Scientist: The target is a RidA family protein from Streptomyces: MRVGPFLFTSGQGPLDPVTGEMPADFGAQVRQVLANVEAVVAAVGGDRTSITRCTCYLADPSHFPQFNAVYREFFADCTPLPARTTVVARPVREGVLVEMDAVAALG

The starting binder is a nanobody, numbered sequentially along its chain: QVQLQESGGGLVQAGGSLRLSCAASGSGFSRGMVGWYRQAPGKEREFVATILASGWTNYADSVKGRFTISRDNAKNTVYLQMNSLKPEDTAVYYCAVAIYSEARGGIPTVYWGQGTQVTVSS

Co-folded model of the target and the binder:
Amino acid sequence: MRVGPFLFTSGQGPLDPVTGEMPADFGAQVRQVLANVEAVVAAVGGDRTSITRCTCYLADPSHFPQFNAVYREFFADCTPLPARTTVVARPVREGVLVEMDAVAALG
Amino acid sequence: QVQLQESGGGLVQAGGSLRLSCAASGSGFSRGMVGWYRQAPGKEREFVATILASGWTNYADSVKGRFTISRDNAKNTVYLQMNSLKPEDTAVYYCAVAIYSEARGGIPTVYWGQGTQVTVSS
């Protein structure tokens, strides 16, 4: 959803957009979620540095260290980092361990 | 409309290398998320690797360290460099692209290639 210079993504789960399949491994799910968020931002002319906020939903708090490691790798070259909120929540789709939405500033 | 054509498959000895190419015609490929997938006889198709327009990559655990995905947007081509090949890598390899556009609200259109056979003998 685009409002003025801002893009608001819907929640991005860990589904491969080509096959509709989901990796079972948590780390692989995080990488797929980040890939899906970036792809949506890119479609409107943004990039990773356009992302100003991420809201992150983890099914299990014990996954946070691994989530944070992959997240920091993804945003390693971004300054400043997006504002972030991370909460424990059970996504509605069975097997989903992580979901994310984002806000990007365009232009 | 995007059409994809794989090439570079063939017969190779275990431990050898092959480089697959996925050439695209049509618009939007350079913005797409491109993946390689493979299917061995009697098995389900499995994910191999993906590369985003940004160059961000992901790999299946079974190929990490041996396969490298790359893209050349000027040539509308994605490559899969396969090193240290094993007999279990034998499969038909397919490329596919998910293309996102603003007009589709972030819903991708997916295009598949026809596949190229890779056979690794011991």

Where do they meet?

Colleague: Mainly along the target's helical stretch from A28 to V44 and its loop from D16 to T19. The nanobody's CDR2 lies against the helix, framework residues meet the loop, and CDR1 and CDR3 reach both. All structures and binding effects here are model predictions, so experiments might show something different.

Scientist: Does L52V, in the binder's CDR2, raise, lower or preserve binding?

Colleague: It is predicted to raise it. Valine rests against target A35 and E38, as leucine does. Nearby, binder S54 gains a backbone hydrogen bond to E38, and binder W56 gains one to the backbone of target R31, although binder N58 loses its bond to that arginine. The shorter side chain may let CDR2 settle closer. This variant becomes the current lead.

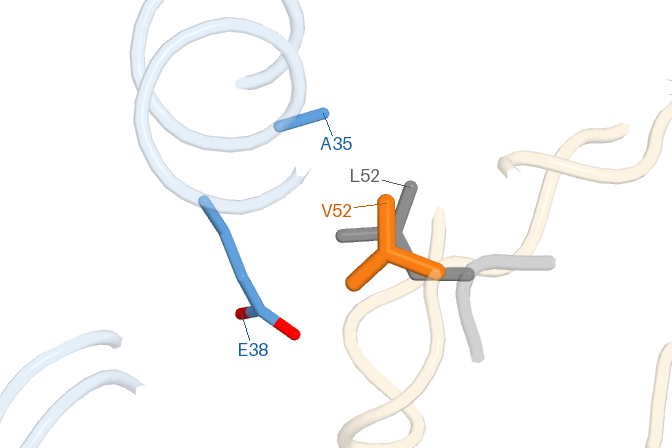
L52V beside target A35 and E38, with the old side chain gray, the new one orange and target residues blue. Each close-up shows one of several predicted models, with close polar atoms joined by dashes; the text goes by what most predictions agree on, which may be fewer bonds.

Scientist: Would the binder bind better or worse after Y100F in CDR3?

Colleague: Neither, the prediction is similar. Phenylalanine keeps tyrosine's contacts with target A39 and V40 and also reaches P17. The hydroxyl seems dispensable on this nonpolar patch. The current lead keeps Y100.

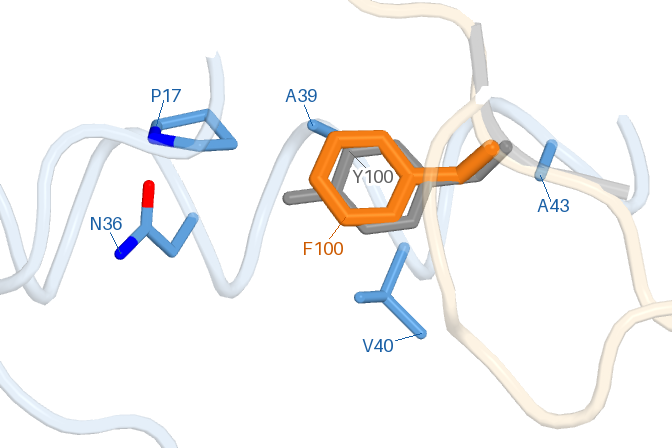
Y100F with target P17, A39 and V40.

Scientist: Is a variant with R31N in CDR1 and V52H predicted to bind less well than the current lead?

Colleague: Yes, much weaker binding is predicted. In the current lead, binder R31 touches target A42, and V52 meets A35 and E38. The variant has no reliable modelled pose, so its contacts are unknown. Histidine may be too bulky or polar at 52, but either replacement could be responsible. Neither is kept.

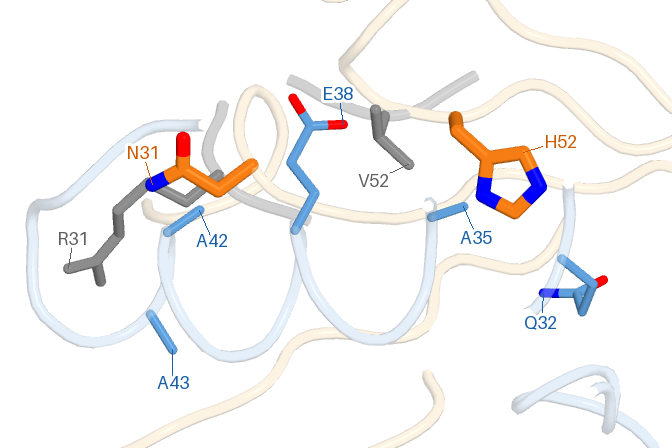
R31N and V52H with target A35, E38 and A42.

Scientist: Does binding rise after P108I and V110E in CDR3?

Colleague: No, it is predicted to fall. Binder P108 grazes target P17 and V110 lies against V18, whereas neither new residue holds a steady contact. A charged glutamate is a poor partner for valine, and losing proline may loosen the loop, though the two effects cannot be separated. Both are dropped.

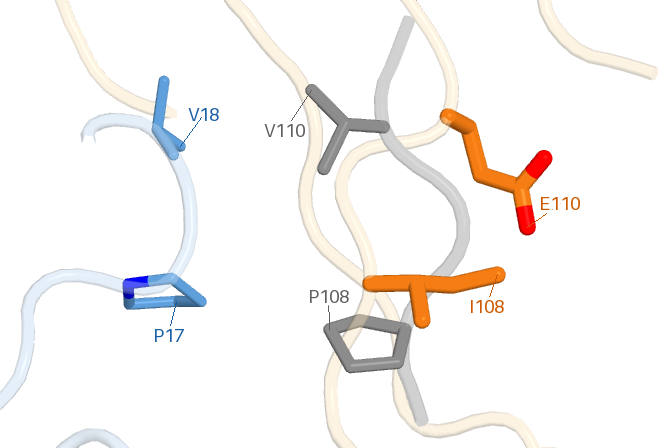
P108I and V110E with target P17 and V18.

Scientist: Is the S101K variant worth pursuing for binding?

Colleague: Not for binding, which is predicted to be unchanged. This CDR3 serine only brushes target A43, and lysine finds no lasting partner, so there seems little to lose or gain. Serine stays.

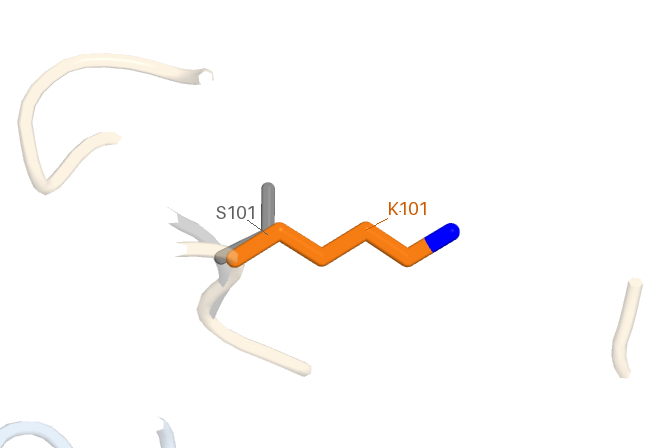
S101K, with no target residue close enough to be drawn.

Scientist: Does G106F, also in CDR3, leave binding unchanged?

Colleague: No, predicted binding goes up. Glycine has no side chain and no steady contact here, while phenylalanine nestles against target L7, V40, A43 and V44. Covering that hydrophobic patch probably explains the gain. Binder P108 also settles onto target P17, and S54 and W56 pick up target R48. The current lead now carries L52V and G106F.

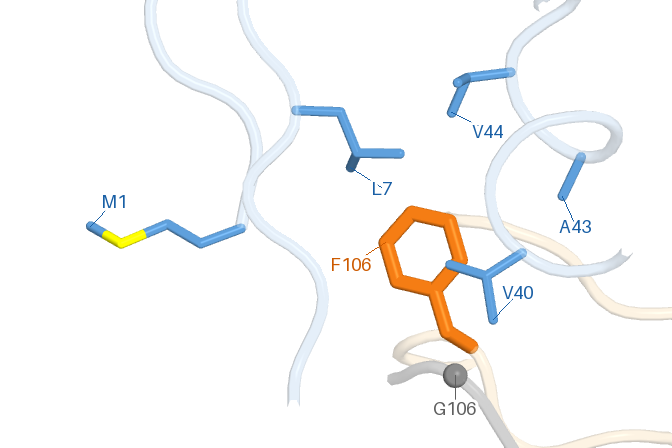
G106F with target L7, V40, A43 and V44.

Scientist: What does E102D in CDR3 do to binding?

Colleague: It is expected to preserve it. Aspartate keeps the salt bridge to target R2, while trading glutamate's contact with V44 for packing against R2 itself. Either length of acid seems able to reach the arginine. E102 remains.

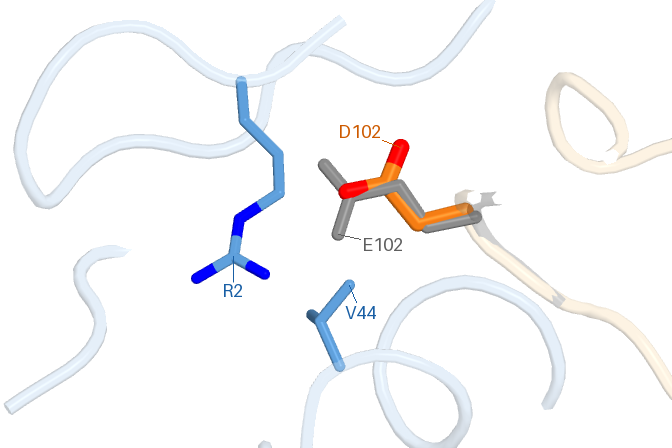
E102D with target R2 and V44.

Scientist: Is binding better or worse with A98E and Y100R in CDR3?

Colleague: Worse, according to the prediction. Binder position 98 still touches target P17, and 100 still touches A39 and V40, but both now put a charge against nonpolar groups. CDR2 gains hydrogen bonds, while binder M33 loses target A35 and N36. Burying charge is a plausible cost, though neither replacement is tested alone. The pair is set aside.

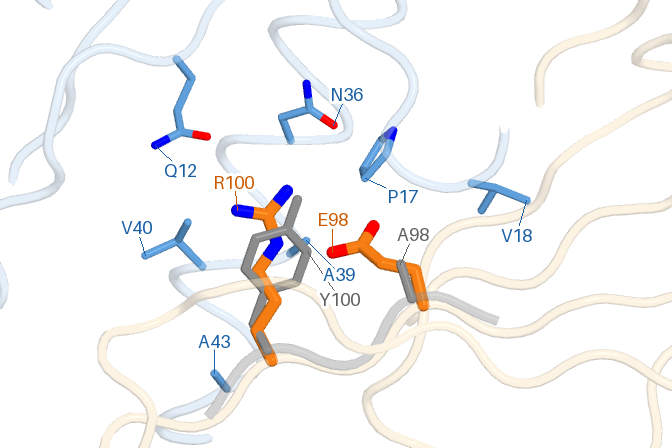
A98E and Y100R with target P17, A39 and V40.

Scientist: Should we expect W56E, in CDR2, to bind less well than the current lead?

Colleague: Yes, far weaker binding is predicted. Tryptophan spreads across target R31, L34, A35, R48, V70, E73 and F74, and hydrogen bonds to the backbone of that R31. Glutamate gives this up for a salt bridge with R48 and sits near the like charge of target E38. Binder V52 loses its contacts too. One ion pair apparently cannot replace so much buried surface, and W56 stays.

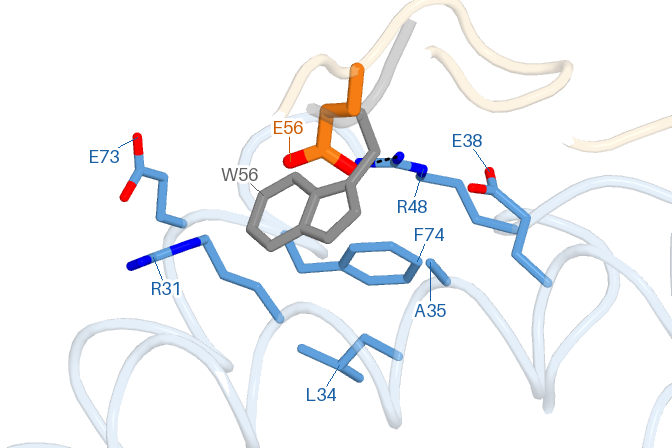
W56E with target R31, L34, E38, R48 and F74.

Scientist: Does binding rise with S54V and T57P in CDR2?

Colleague: No, it stays flat in the prediction. Valine gives up serine's hydrogen bonds to target E38 and R48, while proline retains threonine's backbone bond to target R31. New contacts, including binder N58 bonding to that arginine and V52 touching target A39, may compensate. The current lead is unchanged.

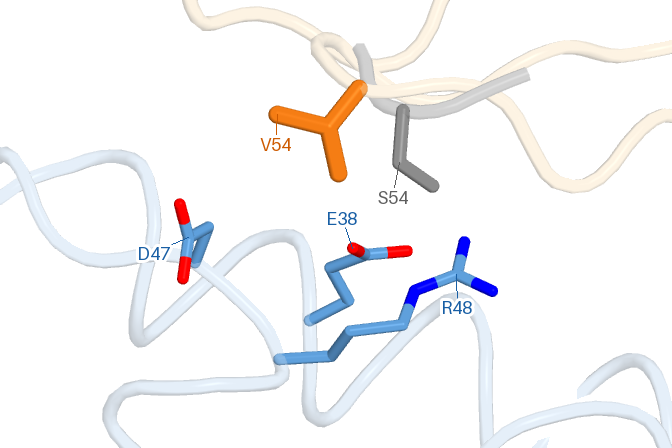
S54V with target E38 and R48.

Scientist: Is a variant with M33V in CDR1 and A53E in CDR2 worth pursuing?

Colleague: Yes, it is predicted to bind better. Valine keeps methionine's contact with target P17 but loses A35 and N36. Position 53, hardly touching before, now makes a backbone hydrogen bond to target E38, which is no evidence that its new charge helps. Binder A98 and W112 also gain contacts with target V18 and T19, respectively. The binder may sit more snugly overall, but neither replacement can take the credit alone. Both join the current lead.

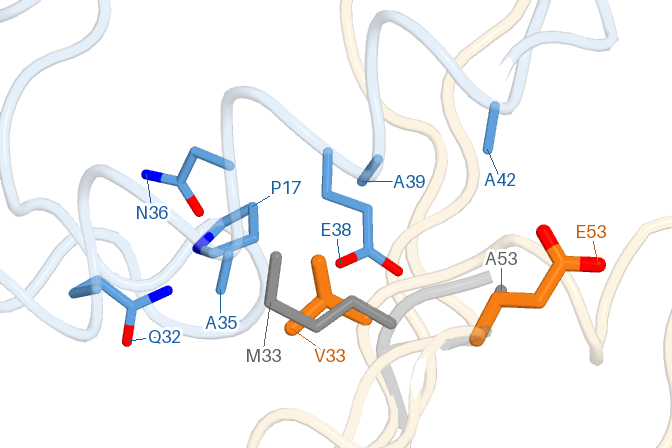
M33V and A53E with target P17, A35, N36 and E38.

Scientist: Do R31Q in CDR1 and V97I in CDR3 leave binding unchanged?

Colleague: No, computed binding goes down. Binder R31 leans on target A42, whereas glutamine only skims that area. Position 97 is in faint contact with target V18 either way. Binder E53 also loses its backbone bond to target E38. These small shifts do not clearly explain the decline, and both replacements are left out.

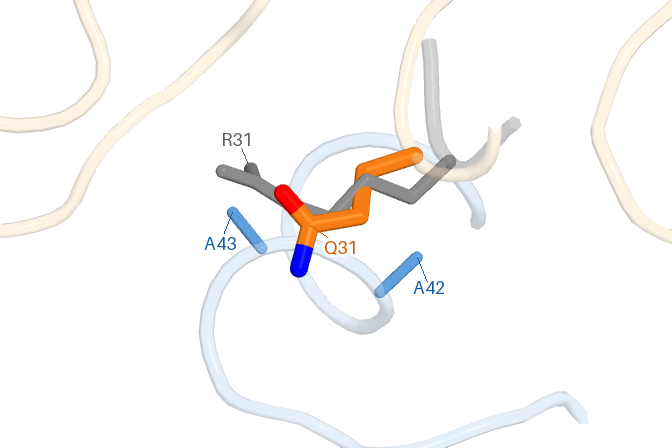
R31Q with target A42 and A43.

Scientist: On this newer lead, does W56E raise, lower or preserve binding?

Colleague: It lowers predicted binding sharply again. Glutamate pairs with target R48 and touches F74, but the rest of tryptophan's broad footprint is gone. Binder E53 and S54 also lose their backbone bonds to target E38, suggesting that the ring helps seat the whole loop. Tryptophan is retained.

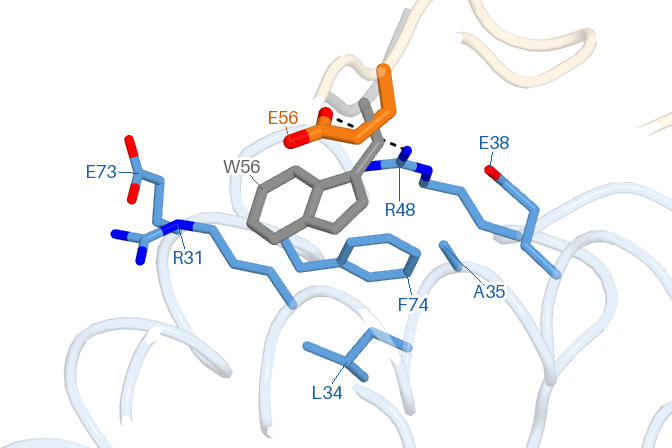
W56E with target L34, E38, R48 and F74.

Scientist: Would S54F with N58E, both in CDR2, bind better or worse?

Colleague: Much worse, the prediction says. Phenylalanine touches target R48 but loses serine's hydrogen bonds to E38. Glutamate forms a salt bridge with target R31 but loses asparagine's bond to the backbone of A28. Binder V52 and E53 also let go of E38. The ring may crowd the loop, or position 58 may need its amide. Neither replacement goes forward.

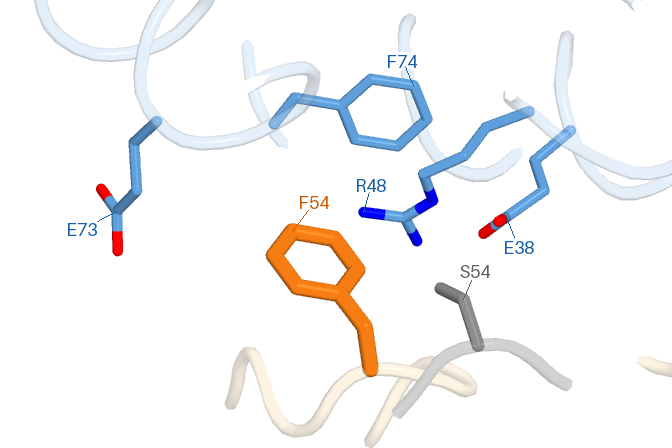
S54F with target E38, R48, E73 and F74.

Scientist: Is the V110T variant, in CDR3, expected to bind less well than the current lead?

Colleague: No, comparable binding is predicted. Threonine has nearly valine's shape and keeps the contact with target V18. A small branched side chain seems sufficient, even with a hydroxyl. V110 stays.

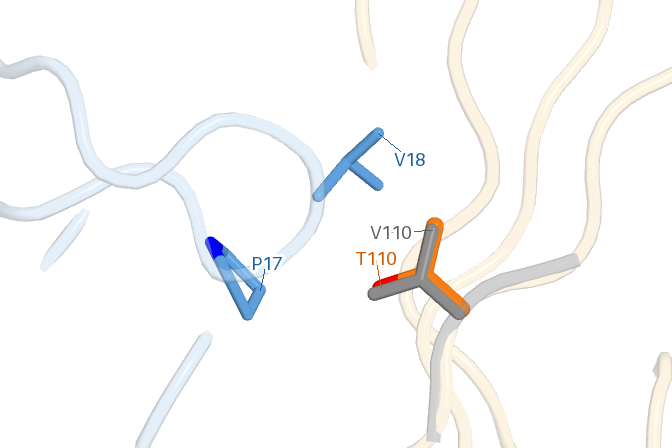
V110T with target P17 and V18.

Scientist: Does binding rise after Y100N?

Colleague: No, modelled binding falls. The binder's tyrosine spans target P17, A39 and V40, while asparagine reaches only V40. A short polar side chain probably leaves too much of the patch uncovered, so tyrosine is kept.

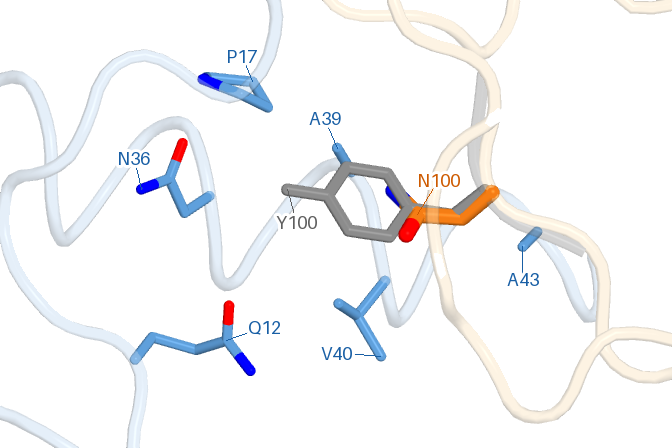
Y100N with target P17, A39 and V40.

Scientist: Is the combination of S54T and N58Y worth pursuing?

Colleague: No, it is predicted to bind far worse. Threonine hydrogen bonds to target E38 and R48, but the backbone bonds from binder 53 and 54 to E38 disappear. Tyrosine loses the bond to target A28 and only grazes R31 and Q32, and binder W56 loses its hydrogen bond. Since the earlier S54V variant is tolerated, suspicion falls on replacing N58, though that is never isolated. Both are discarded.

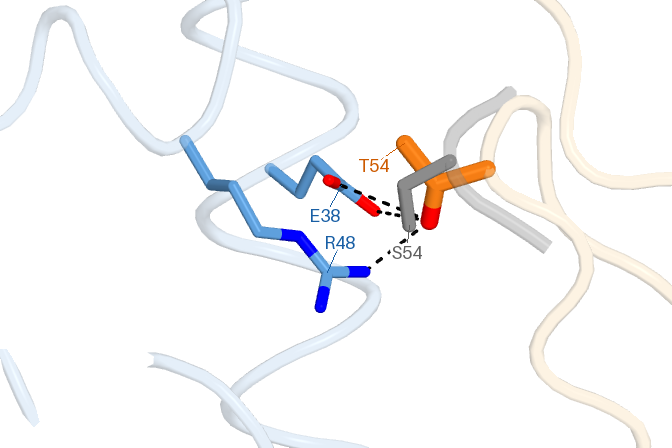
S54T with target E38 and R48.

Scientist: Do V52A and Y100W together leave binding unchanged?

Colleague: No, predicted binding drops. Alanine loses target A35 and scarcely reaches E38. Tryptophan keeps tyrosine's three partners, yet binder R31 and V33 lose target A42 and P17, respectively. Alanine may be too small, or the larger ring may displace its neighbors. The current lead takes neither.

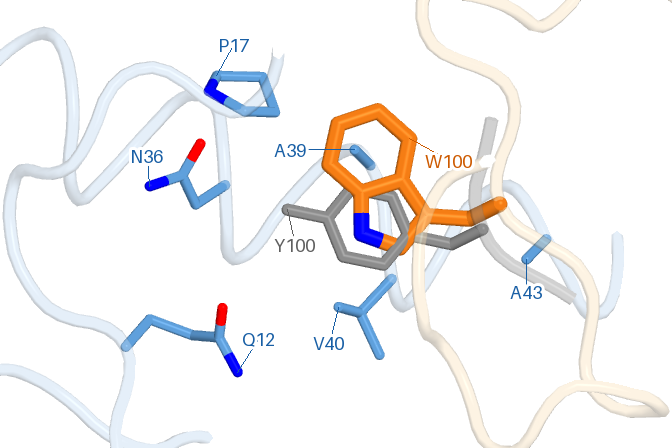
Y100W with target P17, A39 and V40.

Scientist: And does Y100F raise, lower or preserve binding in the current lead?

Colleague: It is again predicted to preserve it. Both rings cover target P17, A39 and V40, which supports the idea that the ring matters more than the hydroxyl. Y100 stays.

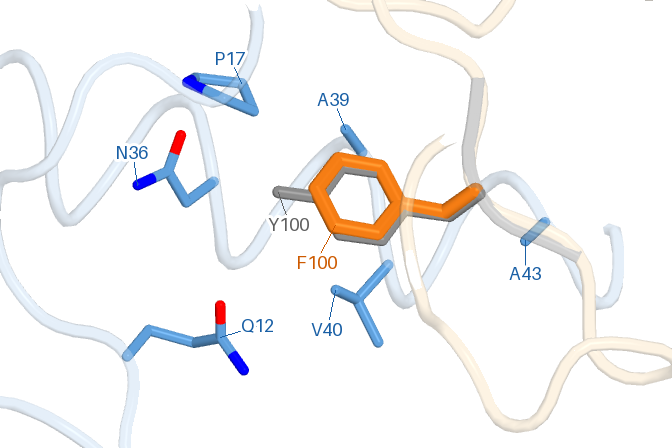
Y100F on the later lead, with target P17, A39 and V40.

Scientist: Which design comes out best overall?

Colleague: The one carrying M33V, L52V, A53E and G106F, which has a confidently modelled interface and is predicted to bind far better than the start: QVQLQESGGGLVQAGGSLRLSCAASGSGFSRGVVGWYRQAPGKEREFVATIVESGWTNYADSVKGRFTISRDNAKNTVYLQMNSLKPEDTAVYYCAVAIYSEARGFIPTVYWGQGTQVTVSS

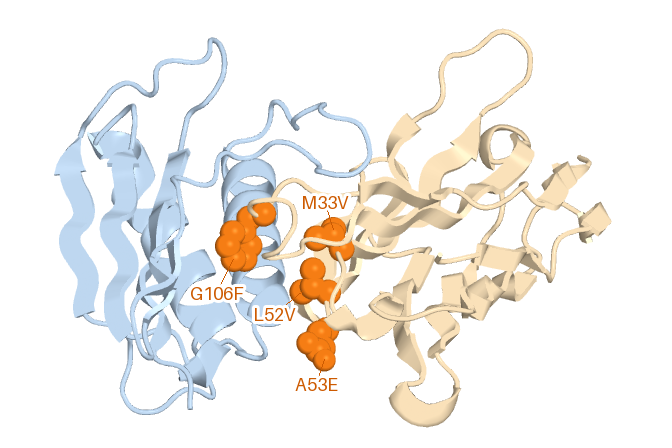
The whole final complex, with the target pale blue, the binder pale orange and side chains that differ from the start shown as orange spheres.

Scientist: So what does this target want from a binder?

Colleague: The predictions favor aromatic side chains on three largely nonpolar patches: tryptophan at binder 56 against target L34, A35, V70 and F74, tyrosine or phenylalanine at 100 over P17, A39 and V40, and phenylalanine at 106 against L7, V40, A43 and V44.

Around these, they favor valine at binder 52 and a CDR2 that hydrogen bonds to target A28, R31 and E38, with N58 best left alone. V33 and E53 are favored as a pair. Either acid at binder 102 serves target R2, and valine or threonine at 110 suits the target's V18, whose loop also meets framework Y37 and W112.

The predictions argue against trading broad packing for a salt bridge at 56, or shrinking 100 to a small polar residue. Less certainly, since the evidence comes from paired replacements, they discourage charges at binder 98, 100 and 110, histidine or alanine at 52, and replacing the binder's R31.